Changing an antibody Fv against an Lrp/AsnC ligand binding domain

The surface covered by this antibody Fv was a face of β-strands and adjoining loops, with a mix of hydrophobic and charged side chains. It belonged to an Lrp/AsnC ligand binding domain-containing protein from Candidatus Nitrosotenuis chungbukensis. All structures and effects on binding described here were computed predictions, not laboratory measurements.

Target sequence: MSESGPTMFVLISCTDGETGKTIEHLQKISSVKEIRSTDGLYDIIIKVESKTDEEFKHMFNHKIRSLDSIKYTMTLEAIDSTTY

Starting Fv: VH: QVQLVQSGAEVKKPGASVKVSCKASGYTSRNYAISWVRQAPGQGIEWMGWIYRKWEDANYAQKVQGRVTMTTDRSTSTAYMDLRSLRSDDTAVYYCARNRFKLIGFIADSSAMDVWGQGTTVTVSS VL: DVVMTQSPLSLPVTLGQPASISCRSSQSLVNSKGDTNLNWFQQRPGQSPRRLIYKASNRSSGVPDRFSGSGSGTDFTLKISRVEAEDVGFYYCMQDRVMPLTFGGGTKVEIK

A model of the two together, with the target as the first chain:
């Protein structure tokens, strides 16, 4: 069992012109600990800390994937020795 | 070392559905997606979308949105692509391929389609 | 969507001679870190594609050094310094700068 709960990085691609509004929404989510603009396949990367996988899944589905401004996502798990 | 093995050829009638499987074997990193692409006879390659295996976080190309569902089964390390309401222009070889991601802090580096399945021929004819 | 245009469509080649394939994108594939998100794939007859080149110029593991990629921005080239019989097949460029991922139309390489 994880003692500290999962840390996830979510990459987010937004519909054109919606990146700023999406960031404003993400800032209101307590489990979202850091938000950065990025370049490439995605527009935003967020760091999410949750107590359990189930808590993460609930937040992700109800507060992130539910937004019309979000086109694509990719959830990456933080890993210690193999993150490179 | 990583291999992707796909299910066998399918022949379907218009209006039916097809579900193609893609089983991974060997060591796999935690941070990858399975892409699905298709190649119609004598045509180029079209990306259909991808799915992150652990969370079933799927992203679909707009051309197939509404007709495709991508899923995973973690217990068998298998990804699935289900295409519904088949038409004759869905006749193609369907491939799965691995998109790998490395994450160092907030820097994501990607390795697109570095491993491919052998392909699954789907023929749609009346 | 980013349009990827390859030329030529068909490239007859002589064994042992160089060959060159062009790919053009409808927008720049360079990201803010200077990486160019352009890939090349080889599809031999009856086989699935395999990746030859990533980030415009990096050879994938196991790819012979006779294959090289170059270019930045919107214009890219795959070169084969000395064509071998096993190089027959189709070659595709693909961009992974933005979604959806898009491929060029392909170039058929055949021995004349």

The prefixes H: and L: mark the binder's heavy and light chains, and target residues have no prefix. Numbering is sequential along each chain. Each candidate was built on, and compared with, the best design so far, called the reference.

1. H:F101W + H:I104P + L:N31D ranked level with the starting design. In CDR-H3, the larger tryptophan kept the phenylalanine's contacts with M74 and L76 and also reached L11. H:104 still only grazed the target's C-terminal tail, and L:31 only grazed D39. The changes were dropped.

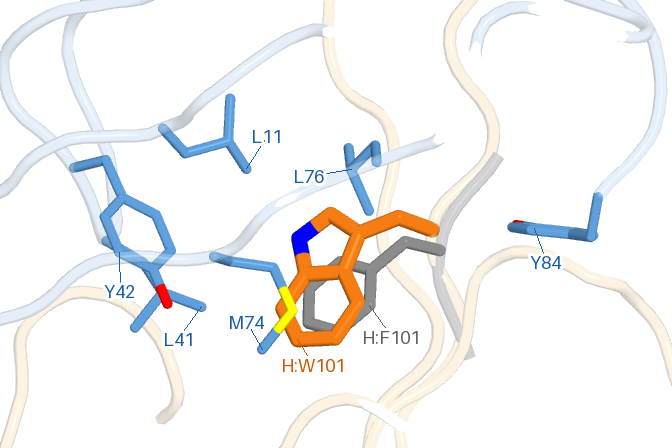
H:F101W near L11, M74 and L76, with the old side chain gray, the new one orange and target residues blue. These views use one predicted model apiece and draw its polar contacts as dashes; the text goes by what most predictions agree on, which may be fewer bonds.

2. H:G105D + L:V30L + L:K33E made no clear difference in silico, so the reference stayed. H:105 in CDR-H3 went from brushing F9 to brushing R36, while H:A108 lost its packing against L11. Neither CDR-L1 position had a steady target contact before or after.

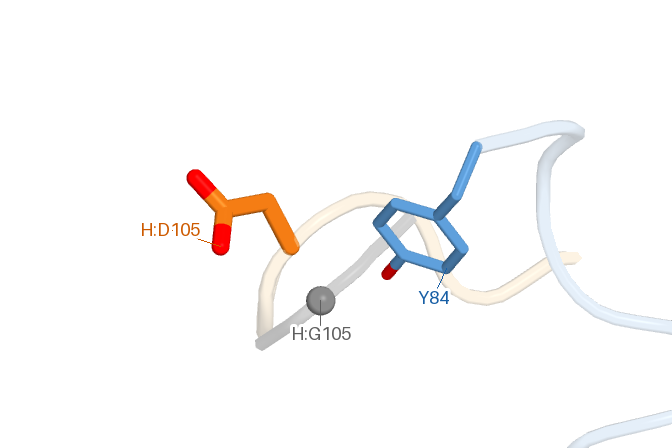
H:G105D, shown with Y84.

3. With H:N31L, the ranking held steady. The CDR-H1 asparagine had lain against L76 and hydrogen-bonded to the E77 backbone. Leucine, whose side chain cannot make that bond, merely skimmed L76 and Y84. The bond seemed dispensable, though asparagine remained in the reference.

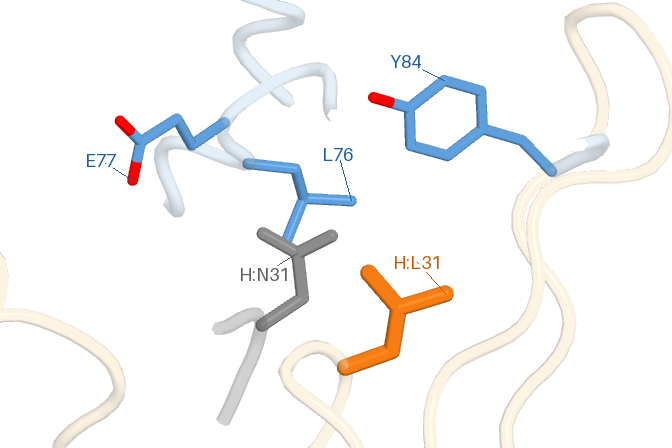
H:N31L with L76, E77 and Y84.

4. H:N31Y neither outperformed nor underperformed the reference and was set aside. Tyrosine preserved the L76 contact and the E77 backbone bond, adding packing against E77 and a bond to the I79 backbone, while H:F101 lost L76. The position appeared tolerant of quite different side chains.

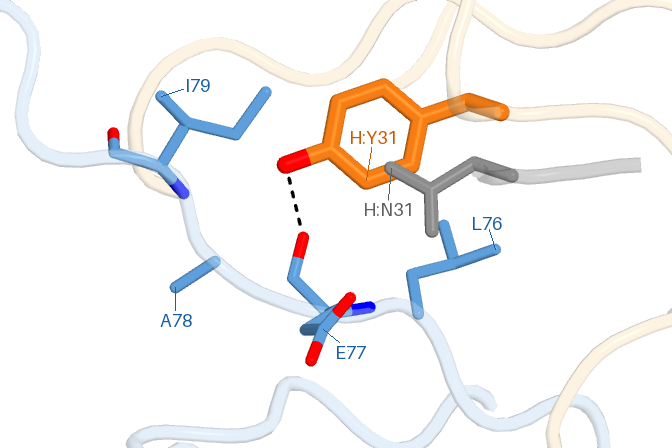
H:N31Y beside target residues L76 to I79.

5. H:R30T was about as likely to bind as the reference, by the model, and was not kept. A salt bridge from CDR-H1 to E77 and packing against I79 gave way to a hydrogen bond with D80, suggesting that the charge pair was not essential.

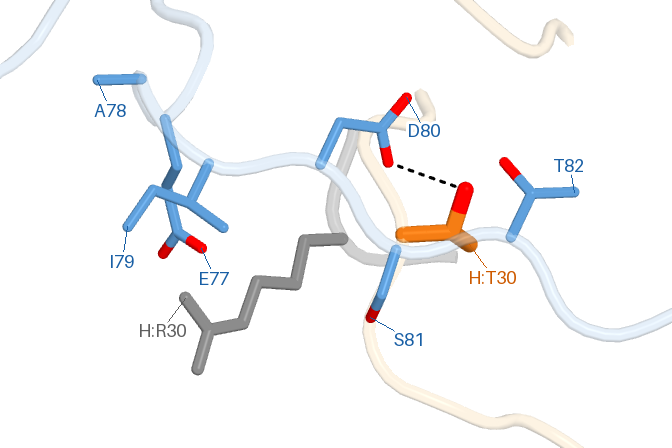
H:R30T with the target stretch from E77 to T82.

6. H:N59Y + L:M99W + L:P100F ranked alongside the reference, which stood. The CDR-H2 tyrosine reproduced the asparagine's contacts with Y72 and the T73 backbone. In CDR-L3, tryptophan kept Y72, gave up Y42 and reached L11, L41, T73 and M74, while phenylalanine packed against Y72, which proline had only grazed. Together, the added aromatic rings brought no evident benefit.

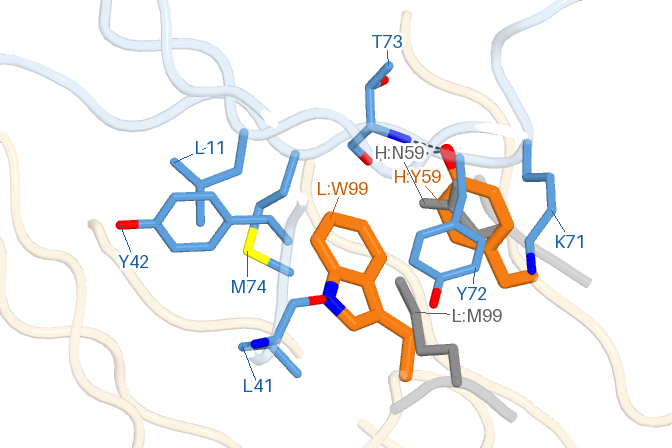
L:M99W and H:N59Y among L11, L41, Y42, Y72 and M74.

7. H:L103A + H:G105L + L:S32N ranked lower and was discarded. H:L103 had rested against F9 and L76, H:G105 had brushed F9, and L:S32 had hydrogen-bonded to D39. The candidate could not be placed reliably on the target, leaving no new contacts to interpret. Lost hydrophobic bulk at H:103 was a plausible cause, but was not isolated.

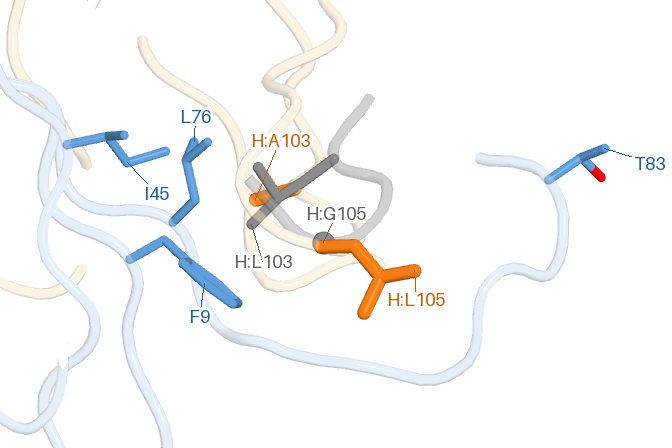
H:L103A and H:G105L with F9, I45, L76 and T83.

8. H:I104S + H:F106G + H:A108R underperformed in silico and was dropped. Its binding geometry was too uncertain to read. In the reference, H:I104 was peripheral, but H:F106 lay across F9, E34, R36, I45 and K47, and H:A108 touched L11. Removing the ring or putting a charge beside L11 could each have hurt.

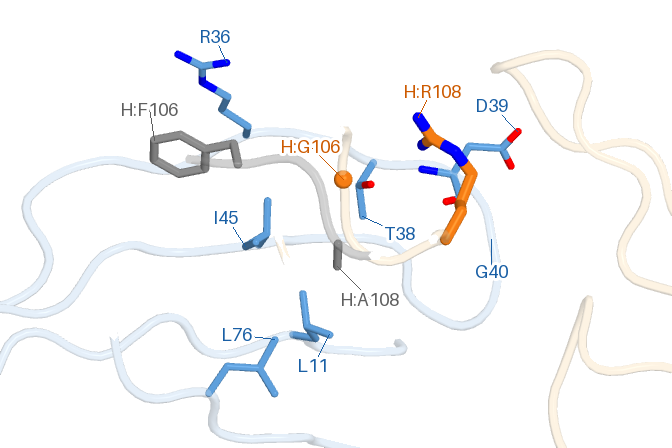
H:F106G and H:A108R laid onto the reference's pose, with L11, R36, D39 and I45.

9. H:L103I ranked higher and became the reference. Isoleucine retained F9 and L76 and added I45, so branching closer to the backbone probably suited this hydrophobic strand surface. CDR-H2 contacts also shifted: H:W50 gained L41 and a hydrogen bond to Y42, while H:D57 traded F60 for M74.

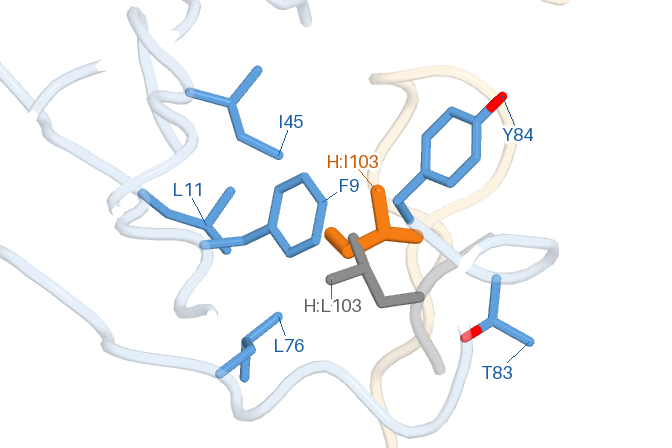
H:L103I among F9, L11, I45 and L76.

10. H:S110F left the ranking essentially unchanged and was not carried forward. The CDR-H3 phenylalanine packed against L41, which serine had hardly reached. However, H:W50 lost its own L41 contact and its bond to Y42, so gains and losses may have cancelled.

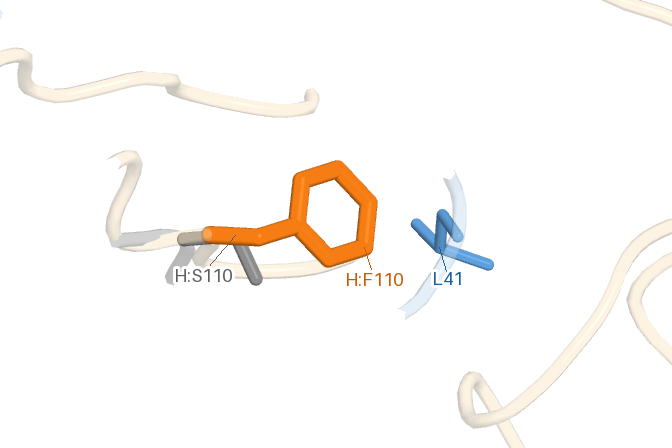
H:S110F next to L41.

11. H:A108L outperformed the reference in silico by a wide margin and replaced it. Alanine had touched only L11, whereas leucine spanned L11, L41, Y42 and M74. The longer nonpolar side chain probably filled a hydrophobic space between the strands and the neighbouring loop. The gain came despite L:S32 losing some contact with D39.

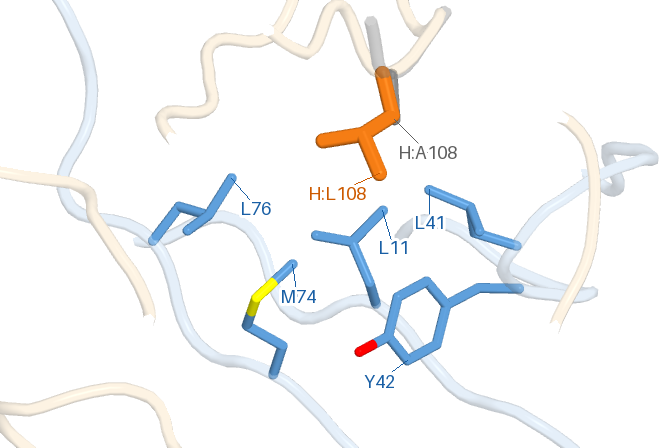
H:A108L with L11, L41, Y42 and M74.

12. For L:R97Y, the model found binding about equally likely, and arginine stayed. The CDR-L3 salt bridge to D39 became a hydrogen bond, with packing against D39 and G40, and the main-chain bond to L41 persisted. This loop apparently accepted either a charged or a neutral partner.

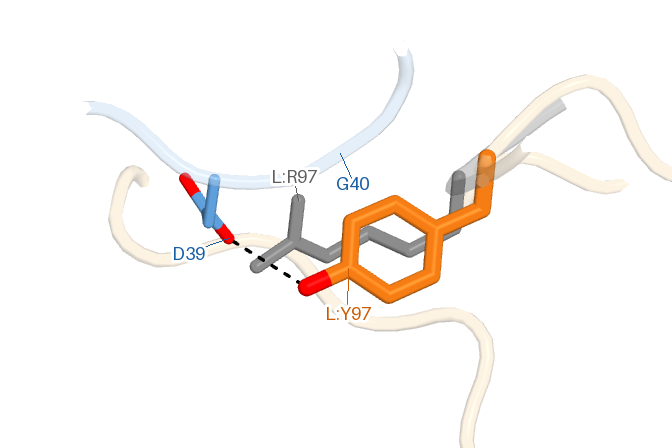
L:R97Y beside D39 and G40.

13. H:Y52Q was more likely to bind, by the model, and was adopted. The CDR-H2 tyrosine had covered M74, T75 and L76, whereas glutamine kept only the M74 packing and the hydrogen bond to the T75 backbone. Elsewhere, H:D57 gained packing against T75 and H:I103 regained I45, though H:L108 lost M74. A slimmer side chain may have let its neighbours settle, but the contacts alone did not explain the gain.

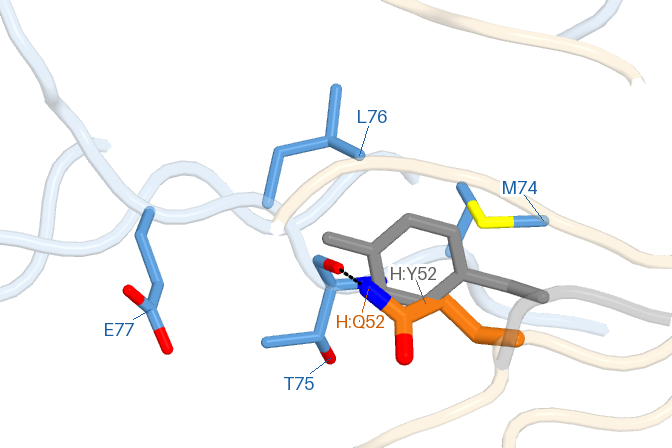
H:Y52Q along the target strand from M74 to E77.

14. H:Y32V + H:S111N + L:S32Q ranked higher, and all three changes entered the reference. H:32 had no steady target contact in either form, H:111 lost its packing against Y84, and L:Q32 still touched D39 but lacked the serine's hydrogen bonds. Meanwhile H:F106 picked up K47, L:V98 met G40, and L:R97 recovered its main-chain bond to L41. The benefit may have been indirect and could not be assigned to one change.

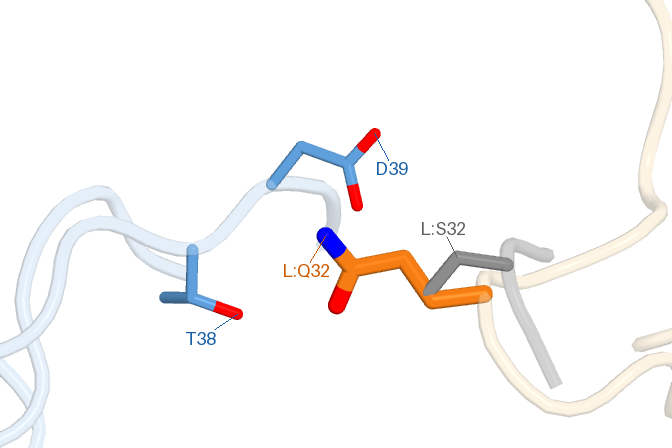
L:S32Q with T38 and D39.

15. H:F101Y ranked far lower and was rejected. Both rings lay against M74 and L76, but H:W50 lost L41 and its Y42 bond, and H:Q52 lost M74. Since tryptophan had been tolerated in the first candidate, albeit with other changes, a hydroxyl in nonpolar surroundings seemed a likelier cause than size. New salt bridges from CDR-H2 to K57 and R65 did not rescue it.

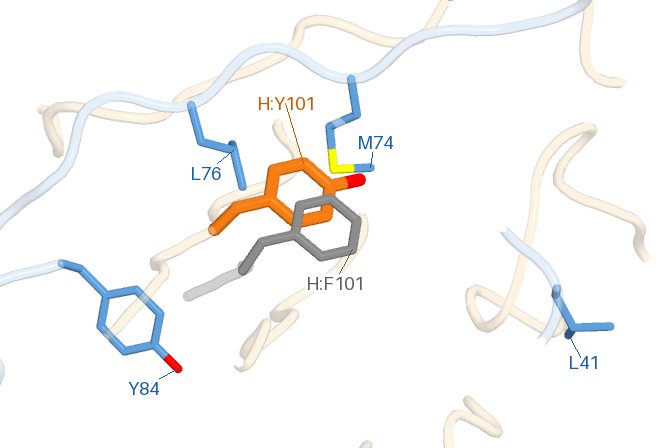
H:F101Y among L41, M74, L76 and Y84.

16. H:A33T underperformed in silico, so alanine remained. Both CDR-H1 side chains only grazed M74, which explained little. The bulkier threonine may have disturbed CDR-H2, where H:W50 lost M74 and H:W55 lost K57 and its hydrogen bond to E77.

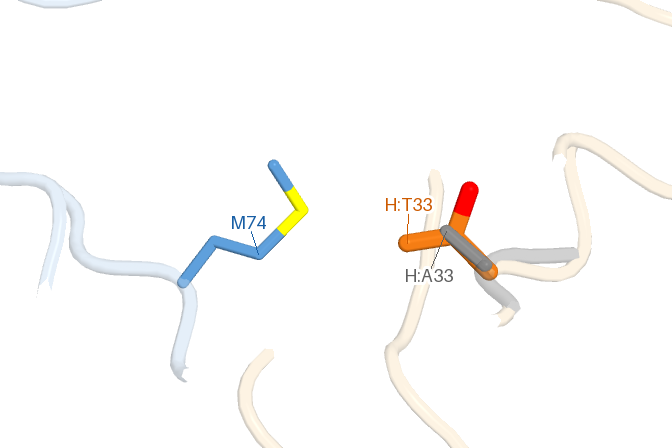
H:A33T near M74.

17. H:A58L + H:N59F + H:S110G ranked on a par with the reference and was not retained. Phenylalanine kept Y72 but gave up the asparagine's hydrogen bonds to Y42 and the T73 backbone, while H:58 and H:110 stayed marginal. New backbone bonds from H:F106 to T38 and from L:Q32 to D39 may have compensated.

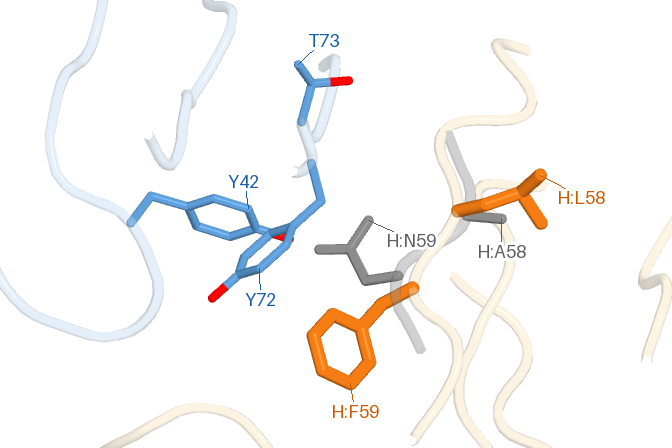
H:N59F and H:A58L with Y42, Y72 and T73.

The best design was candidate 14, which carried H:Y32V + H:Y52Q + H:L103I + H:A108L + H:S111N + L:S32Q. It ranked far above the start and had a confidently predicted interface.

Final Fv: VH: QVQLVQSGAEVKKPGASVKVSCKASGYTSRNVAISWVRQAPGQGIEWMGWIQRKWEDANYAQKVQGRVTMTTDRSTSTAYMDLRSLRSDDTAVYYCARNRFKIIGFILDSNAMDVWGQGTTVTVSS VL: DVVMTQSPLSLPVTLGQPASISCRSSQSLVNQKGDTNLNWFQQRPGQSPRRLIYKASNRSSGVPDRFSGSGSGTDFTLKISRVEAEDVGFYYCMQDRVMPLTFGGGTKVEIK

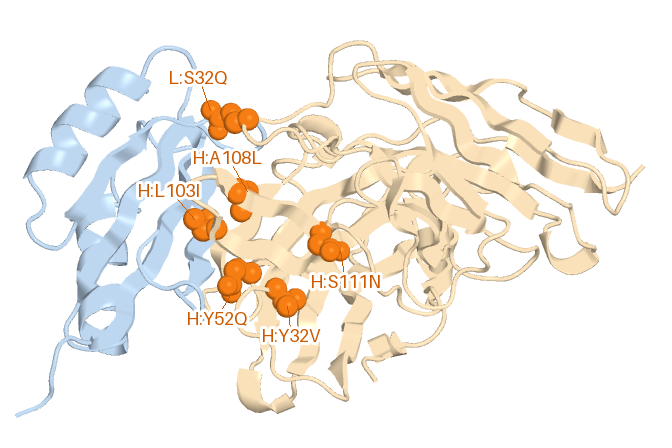
The whole final complex, with the target pale blue, the binder pale orange and side chains that differ from the start as orange spheres.

Overall, the predictions favored well-fitted nonpolar side chains in CDR-H3: leucine at H:108 against L11, L41 and Y42, isoleucine at H:103 against F9, I45 and L76, and phenylalanine at H:101 against M74 and L76. H:F106 covered the patch around F9 and I45, although it was never changed alone. In CDR-H2, H:W50 and H:W55 supplied aromatic packing, while glutamine at H:52, preferred over tyrosine, joined H:D57 in hydrogen-bonding to the strand around T75. The light chain covered the loop from D39 to Y42.

The predictions disfavored tyrosine at H:101, threonine at H:33, and the combinations that cut back H:103 or H:106, the latter also placing a charge at H:108. Positions H:30, H:31, H:59, H:110 and L:97 tolerated substitution without clear gain. Extra aromatic contacts were not enough in themselves, and the largest predicted gain came from extending an aliphatic side chain into the target's hydrophobic patch around L11.